# Fitting a minibinder to an acidic, loop-rich surface

How does a helical protein grip a surface made mostly of loops, where glutamates crowd together and nonpolar footholds are scarce? That is the problem posed by this site on a DUF4843 domain-containing protein from Belliella.

Target sequence: MKNFKYIIFLILCSLTTTACFEVYEERYSFTDKLVEFQNAVVTNNATGRNYPLINQRTVGTVSYQVNLIGGHMAQDQEISYRILEEESNAESGVHYSIANAGTFTIPANSSFGYIEVERLAFERPGSTNFILVLELEGNENVAPSNNHMRIGISL

Starting 90-residue minibinder: SFLYKIVKYAKENPEKLEEVFKKYRLSDDELDFKYFVKNLIKIEKIFKKKKLSKEEVDKKFKYLRNNFFQQYFKSKEDSEKFFEDIKKLL

Computed backbone of the complex, before any changes:
Amino acid sequence: MKNFKYIIFLILCSLTTTACFEVYEERYSFTDKLVEFQNAVVTNNATGRNYPLINQRTVGTVSYQVNLIGGHMAQDQEISYRILEEESNAESGVHYSIANAGTFTIPANSSFGYIEVERLAFERPGSTNFILVLELEGNENVAPSNNHMRIGISL
Amino acid sequence: SFLYKIVKYAKENPEKLEEVFKKYRLSDDELDFKYFVKNLIKIEKIFKKKKLSKEEVDKKFKYLRNNFFQQYFKSKEDSEKFFEDIKKLL
């Protein structure tokens, strides 16, 4: 008759296999944890662009929500993003300010992070629109969504 | 590339470039031409810093003509006519 140690090993193997299988599935089934801009999901792309244009025409701060797709993570995730310079004519300190330029945090056990953009007071020269294009880069654990990684902000 | 030729032309013949711009411009505000040229020069600097190939510069500039520089003109058609007219001067 199999002794108590064999039963414990089966339980441990089951628990280890389950934990290993869950981690394994997460690696192979959920390797594409993604970040996306909420505005890119809910707003149609501007004509000829692969991102929407969102108006921020009032002085003040707007928080742009970023969604984590693929399940919560046990630790805070520092997510990188960049300004797409060739499509942006807005200037930091003139048209906008971002306190944590280049990164933001999605807290542990959360699906959300935020990029806060302050629109500054400026006199609009002629009819020129000032556009700030943000592009998510992700991190080593989280990839940017190809379809929803960008928004343009019209200031 | 077309972008680099226009920037060179803008530096050498600003009055002629402005004359053509005024034919198609959306607004009579004189600051529009200044910002149009300022943005062309900015894009040239960015593309040169990135050491983009001629093919990449031409492709990206075509995208920017359609999606960014169009704002200075009465219509898409007027924007296209402006760049066609300038091309003849280059």
């Amino acid at each position: 008759m199999k002794n108590f140690k064999y039963i414990i090993f089966l339980i441990l193997c089951s628990l280890t296999t389950t934990a290993c299988f869950e981690v394994y599935e997460e690696r192979y089934s959920f390797t594409d944890k993604l970040v996306e801009f909420q505005n890119a999901v809910v707003t149609n792309n501007a004509t000829g662009r692969n991102y929407p244009l969102i108006n921020q025409r009032t002085v003040g701060t707007v928080s742009y929500q970023v969604n984590l797709i693929g399940g919560h993570m046990a630790q805070d995730q520092e997510i990188s993003y960049r300004i797409l310079e060739e499509e942006s004519n807005a200037e930091s300190g003139v048209h906008y300010s971002i306190a944590n330029a280049g990164t933001f945090t999605i807290p542990a056990n959360s699906s959300f992070g935020y990029i806060e953009v302050e629109r500054l007071a400026f006199e609009r020269p002629g009819s020129t629109n000032f556009i700030l294009v943000l592009e998510l880069e992700g991190n080593e654990n989280v990839a940017p969504s190809n379809n929803h990684m960008r928004i343009g902000i019209s200031l | 590339s077309f972008l680099y030729k226009i920037v060179k032309y803008a530096k050498e013949n600003p009055e002629k470039l402005e004359e053509v711009f005024k034919k198609y411009r959306l607004s009579d505000d004189e600051l529009d031409f200044k910002y149009f040229v300022k943005n062309l020069i900015k894009i040239e600097k960015i593309f040169k810093k990135k050491k983009l190939s001629k093919e990449e510069v031409d492709k990206k500039f075509k995208y920017l003509r359609n999606n960014f520089f169009q704002q200075y003109f009465k219509s898409k058609e007027d924007s296209e006519k402006f760049f066609e007219d300038i091309k003849k001067l280059l």

Every structure and change in binding here is computed, and none is measured. Each round makes one replacement in the binder and compares the result with the incumbent, the best design so far.

## The outskirts of the interface

Is binding tighter or looser after Tyr9 to Leu? Tighter, the prediction says, and Leu9 is carried forward. Neither side chain, in helix 1, keeps steady contact with the target. The binder's Asp32 and Tyr35 gain packing on target Ser127 and Thr128 respectively, so the effect is presumably indirect.

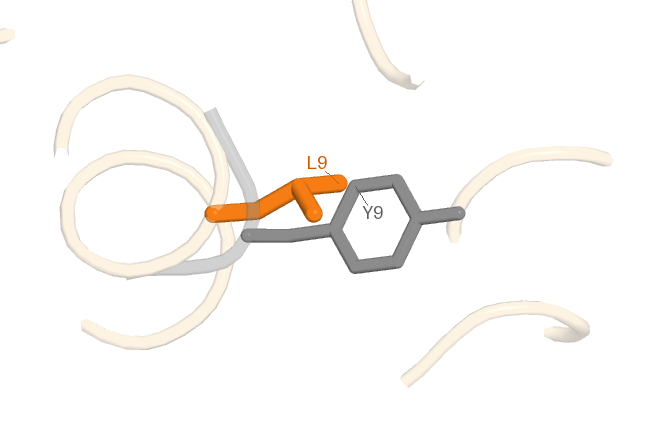
Tyr9 to Leu, with the old side chain gray and the new one orange; target residues, blue in these close-ups, are too distant to appear. In every panel, a dashed line is a polar contact in that particular model; the text goes by what most predictions agree on, which may be fewer bonds.

Would you rate Asp29 to Gln as positive, negative or null for affinity? Most likely strongly negative, by prediction. In a binder loop, Asp29 rests against target Gly126; with Gln, no reliable complex emerges. Perhaps this corner needs a short, charged side chain.

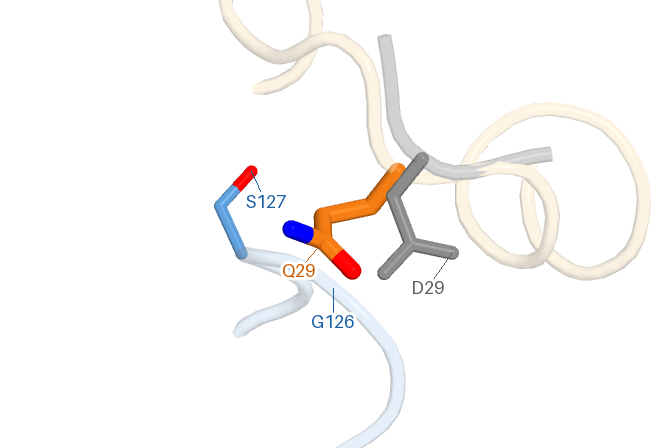
Asp29 to Gln beside target Gly126 and Ser127.

Does Glu18 to Lys make this a weaker binder? Yes, it is predicted to be far weaker. Glu18, in helix 2, has no lasting contact with the target, yet the charge reversal leaves the binder's placement uncertain. The contacts do not explain why.

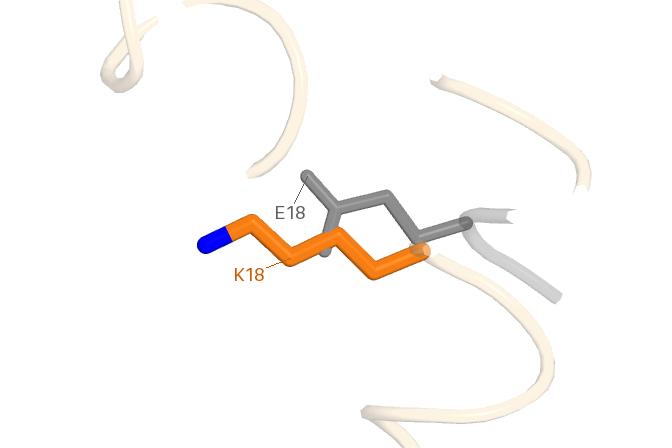
Glu18 to Lys, with no target residue near enough to draw.

## Helix 3 and the loop before it

Is the Lys38 to Glu version a better binder than the incumbent? No, it is expected to be much poorer. Lys38 forms a salt bridge with target Glu91, whereas the variant has no trustworthy docked arrangement. Turning attraction into repulsion is the likely cause.

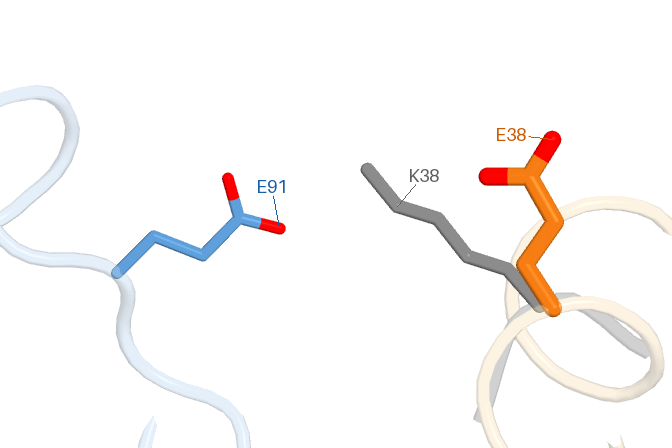
Lys38 to Glu, laid onto the earlier pose, with target Glu91.

Tighter or looser after Tyr35 to Val? Far looser, as modelled. The tyrosine lies against target Pro125, Thr128 and Phe130, and with valine the binding mode becomes doubtful. A short, branched side chain probably cannot cover the patch that the ring spans.

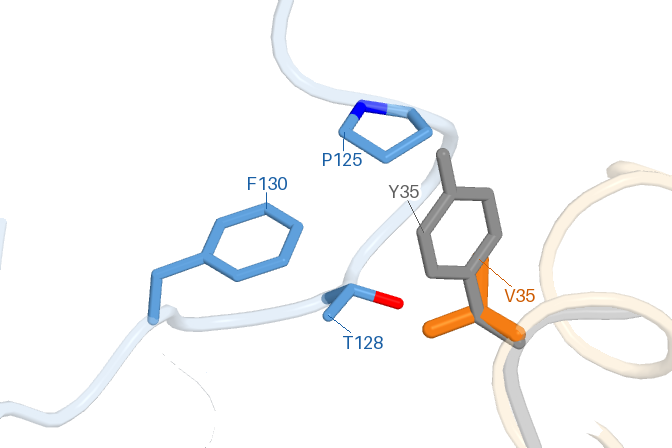
Tyr35 to Val, laid onto the earlier pose, with target Pro125, Thr128 and Phe130.

Positive, negative or null for Leu26 to Lys? Predicted affinity most likely rises, and Lys26 joins the incumbent. At this loop position leucine has no steady target contact, and lysine only grazes target Ser127. Meanwhile binder Asp32 loses its packing on Ser127, and binder Gln71 its hydrogen bond to the side chain of target Asn129. These contacts hardly account for the gain, though lysine may suit an exposed loop better.

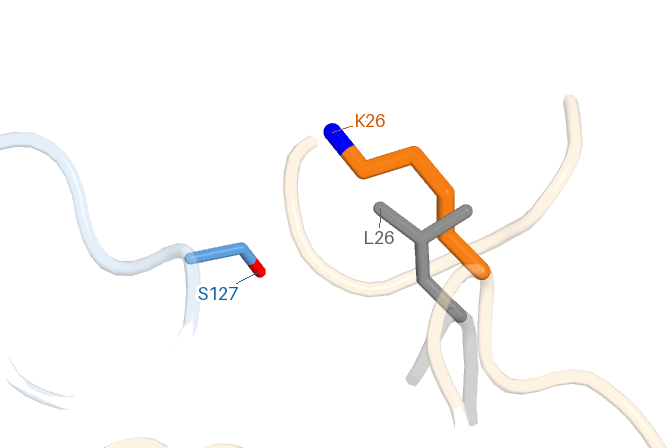
Leu26 to Lys near target Ser127.

Does Asn39 to Phe weaken the binder? No, it is predicted to bind far more strongly, and Phe39 is kept. The asparagine merely brushes target Asn89, while the ring settles against Glu87, Ser88 and Asn89. The binder's loop also engages: Ser27 meets target Gly126, and Asp29 adds packing on Pro125 and a hydrogen bond to the Gly126 backbone. Even polar loops offer flat peptide units and methylene groups, and the ring plausibly fills an underused space against them.

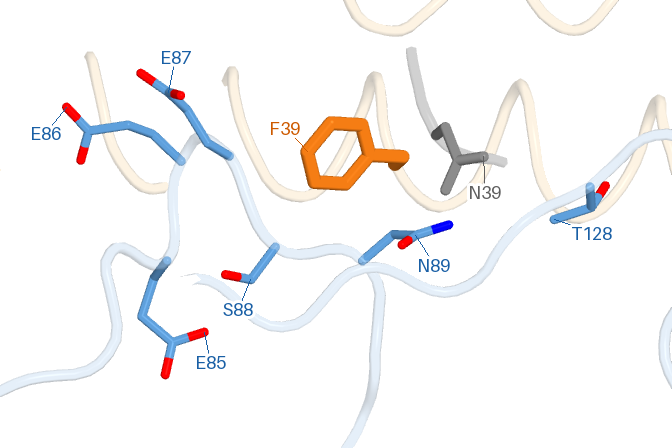
Asn39 to Phe with target residues Glu85 through Asn89 and Thr128.

Does Ile46 to Asp outdo the incumbent? No, its computed binding is much poorer. Ile46 leans on target Glu85 and Glu86, while the aspartate variant finds no convincing fit. It probably gives up nonpolar contact while pushing negative charge toward both glutamates.

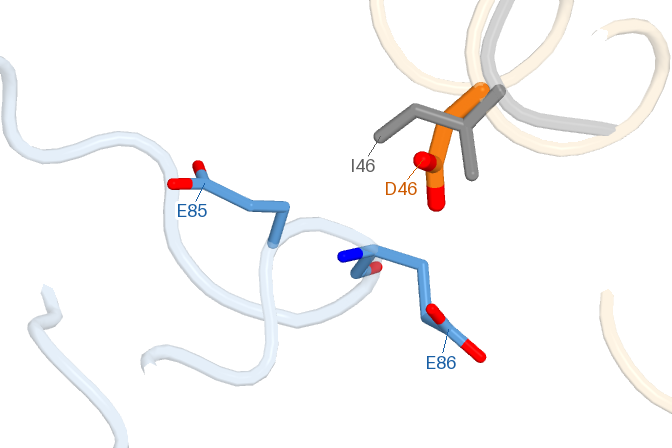
Ile46 to Asp, laid onto the earlier pose, with target Glu85 and Glu86.

Is the grip tighter or looser after Asp29 to Ile? Looser, in the prediction. Isoleucine still touches target Gly126 but loses the backbone hydrogen bond and the packing on Pro125. The binder's Ser27, Asp32 and Gln71 shed contacts too. Since glutamine also fares poorly here, the compact carboxylate itself may be what matters.

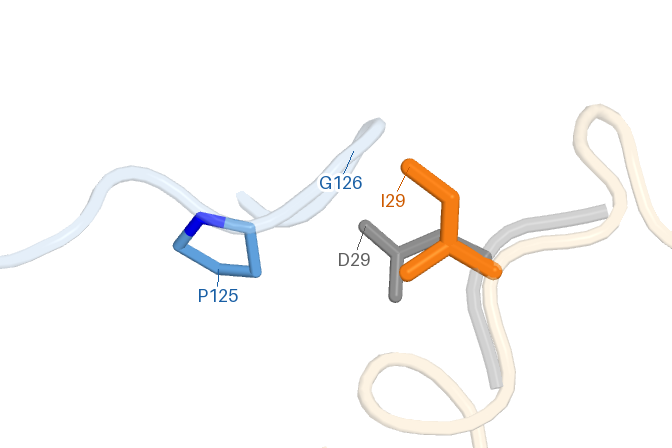
Asp29 to Ile beside target Pro125 and Gly126.

How would you rate Ile46 to Leu? Most likely null for predicted affinity, so Ile46 stays. Leucine packs against the same target Glu85 and Glu86, and binder Lys42 gains a hydrogen bond to the Glu85 backbone. Set beside the aspartate result, this suggests that nonpolar bulk matters more than the exact branching.

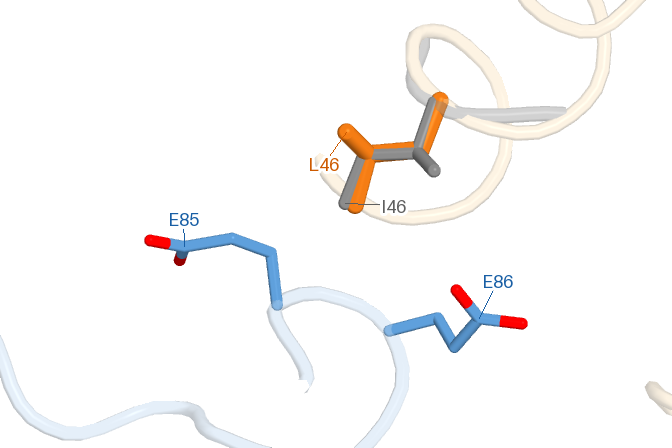
Ile46 to Leu against target Glu85 and Glu86.

## Where helices 3 and 4 meet the target's loops

Does Gln71 to Arg make for a weaker binder? Yes, far weaker by prediction. From helix 4, Gln71 can hydrogen-bond to both the backbone and side chain of target Asn129; with arginine, no dependable complex is found. An amide both donates and accepts hydrogen bonds, whereas the longer arginine side chain only donates and may not fit.

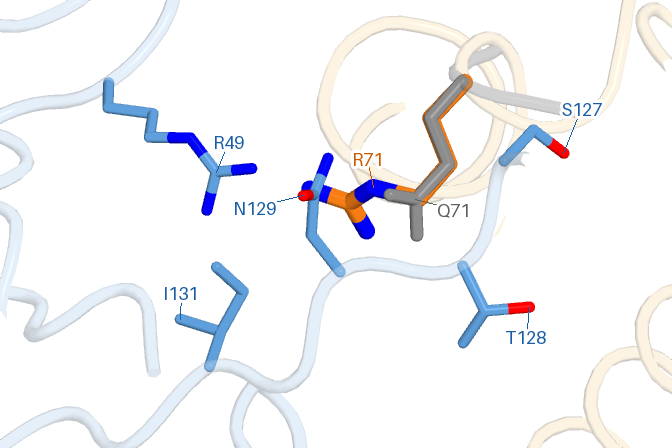
Gln71 to Arg, laid onto the earlier pose, with target Arg49, Ser127, Thr128, Asn129 and Ile131.

Is the Lys60 to His version the better binder? No, it is modelled as much poorer. Lysine reaches from helix 4 to form a salt bridge with target Glu86, but histidine, shorter and mostly neutral, lies against Glu87 instead. The binder's Ser27 and Asp29 also lose the contacts that arrived with Phe39. The missing charge pair is a likely cause.

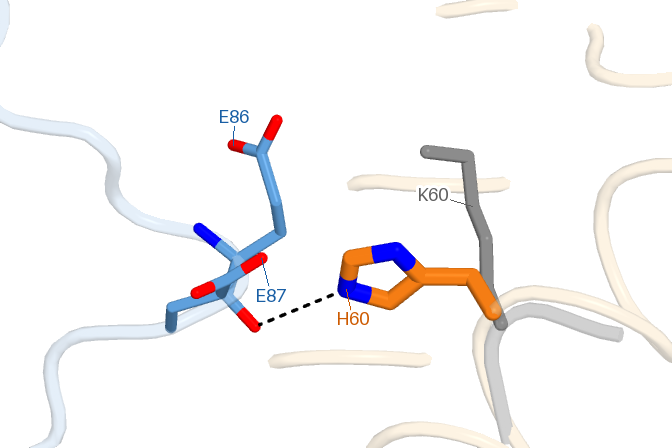
Lys60 to His with target Glu86 and Glu87.

Tighter or looser with Ile43 to Glu? Much looser, according to the calculation. Both side chains pack from helix 3 against target Glu86, and binder Lys42 even gains a hydrogen bond to the Glu85 backbone, but Ser27 and Asp29 slip as in the previous round. Contact alone is apparently not enough when it presses one carboxylate against another.

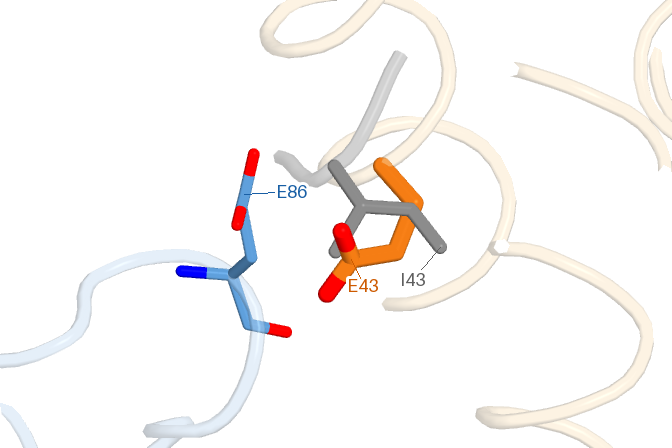
Ile43 to Glu against target Glu86.

Is Phe68 to Tyr positive, negative or null? Most likely strongly negative for computed affinity. Phe68, in helix 4, packs on target Asn89 and Ile131. Tyrosine keeps the Asn89 contact and adds a hydrogen bond there, but loses Ile131. The extra hydroxyl may force the ring into an awkward position.

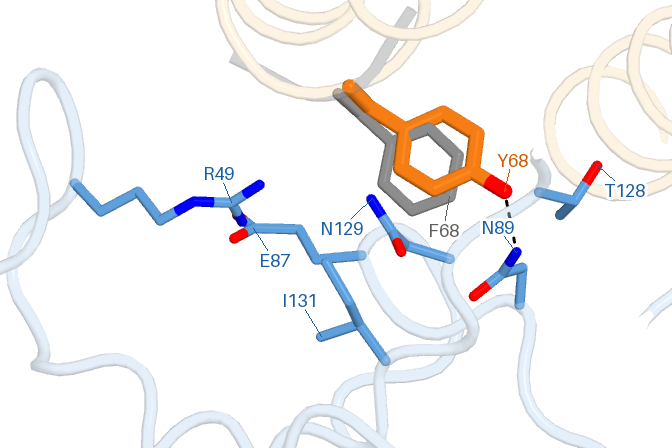
Phe68 to Tyr among target Arg49, Glu87, Asn89, Thr128, Asn129 and Ile131.

Does Phe68 to Thr weaken binding? No, predicted binding is about unchanged, and Phe68 remains. Threonine trades the ring's packing for a hydrogen bond to target Arg49. Binder Tyr63 gains contacts with target Arg49 and Asn50, and binder Gln71 packs on Asn129, while the binder's Ser27, Asp29 and Asp32 lose packing. Gains seem to offset losses. Losing Ile131 alone therefore cannot explain the tyrosine result; a small side chain may allow an adjustment that a larger one blocks.

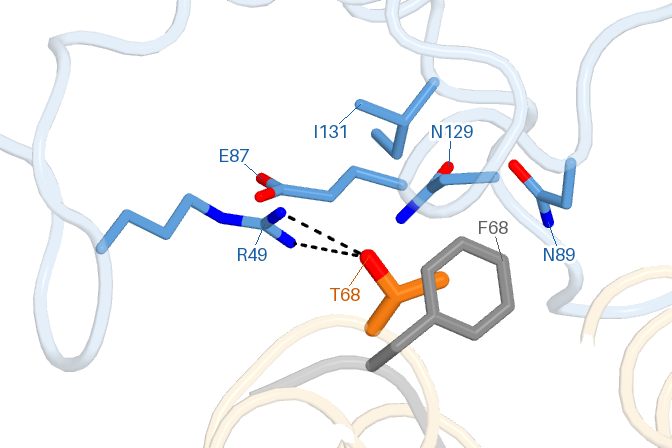
Phe68 to Thr among target Arg49, Glu87, Asn89, Asn129 and Ile131.

Does Lys38 to Arg beat the incumbent? No, the two are predicted to be on par, and Lys38 stays. Either side chain forms the salt bridge with target Glu91. Given the glutamate result, positive charge appears to count for more than the group carrying it.

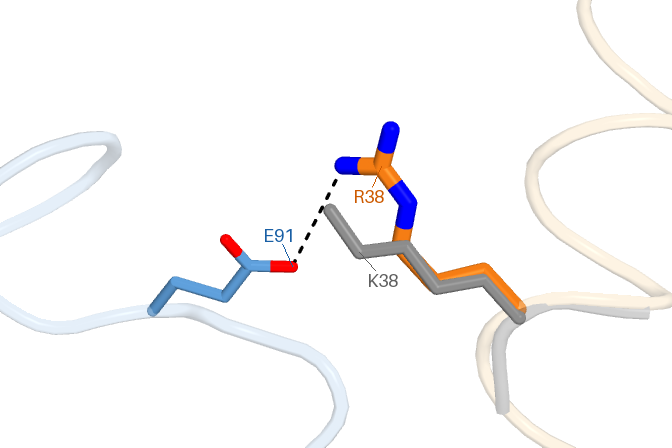
Lys38 to Arg with target Glu91.

## The whole interface

The best design combines Tyr9 to Leu, Leu26 to Lys and Asn39 to Phe. It is predicted to bind far better than the starting design, and its interface is modelled with confidence.

Final sequence: SFLYKIVKLAKENPEKLEEVFKKYRKSDDELDFKYFVKFLIKIEKIFKKKKLSKEEVDKKFKYLRNNFFQQYFKSKEDSEKFFEDIKKLL

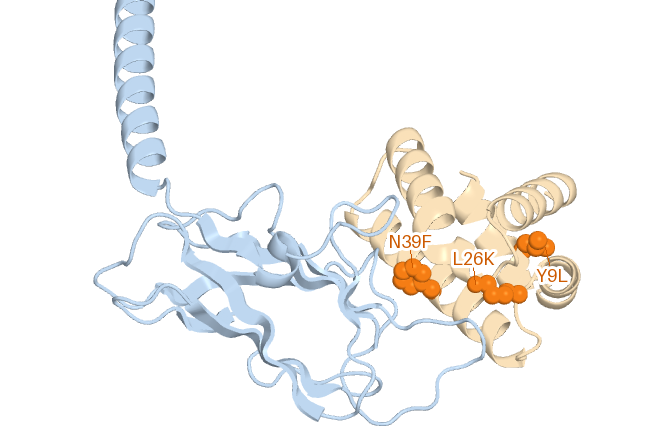
The final complex, with the target pale blue, the binder pale orange and the side chains that differ from the start as orange spheres.

So what does this target want? Along its acidic loop, the predictions favor positive charge and nonpolar cover together. That means Lys or Arg at binder position 38 for target Glu91, and Lys at 60 for Glu86. It also means Ile at 43 and Ile or Leu at 46 against the glutamates, and Phe at 39 across target Glu87 to Asn89.

Along the target loop from Pro125 to Phe130, they favor Asp at binder position 29, the Tyr ring at 35 and the Gln amide at 71. Binder Asp32 and Tyr72 also hydrogen-bond to this loop, though neither is tested. Position 68 accepts Phe or Thr, and on the outskirts Leu9 and Lys26 are preferred for less clear reasons.

Above all, the predictions argue against acidic side chains at binder positions 38, 43 and 46, which face target glutamates. They also disfavor Gln or Ile at 29, Val at 35, His at 60, Tyr at 68, Arg at 71 and, despite its distance from the target, Lys at 18.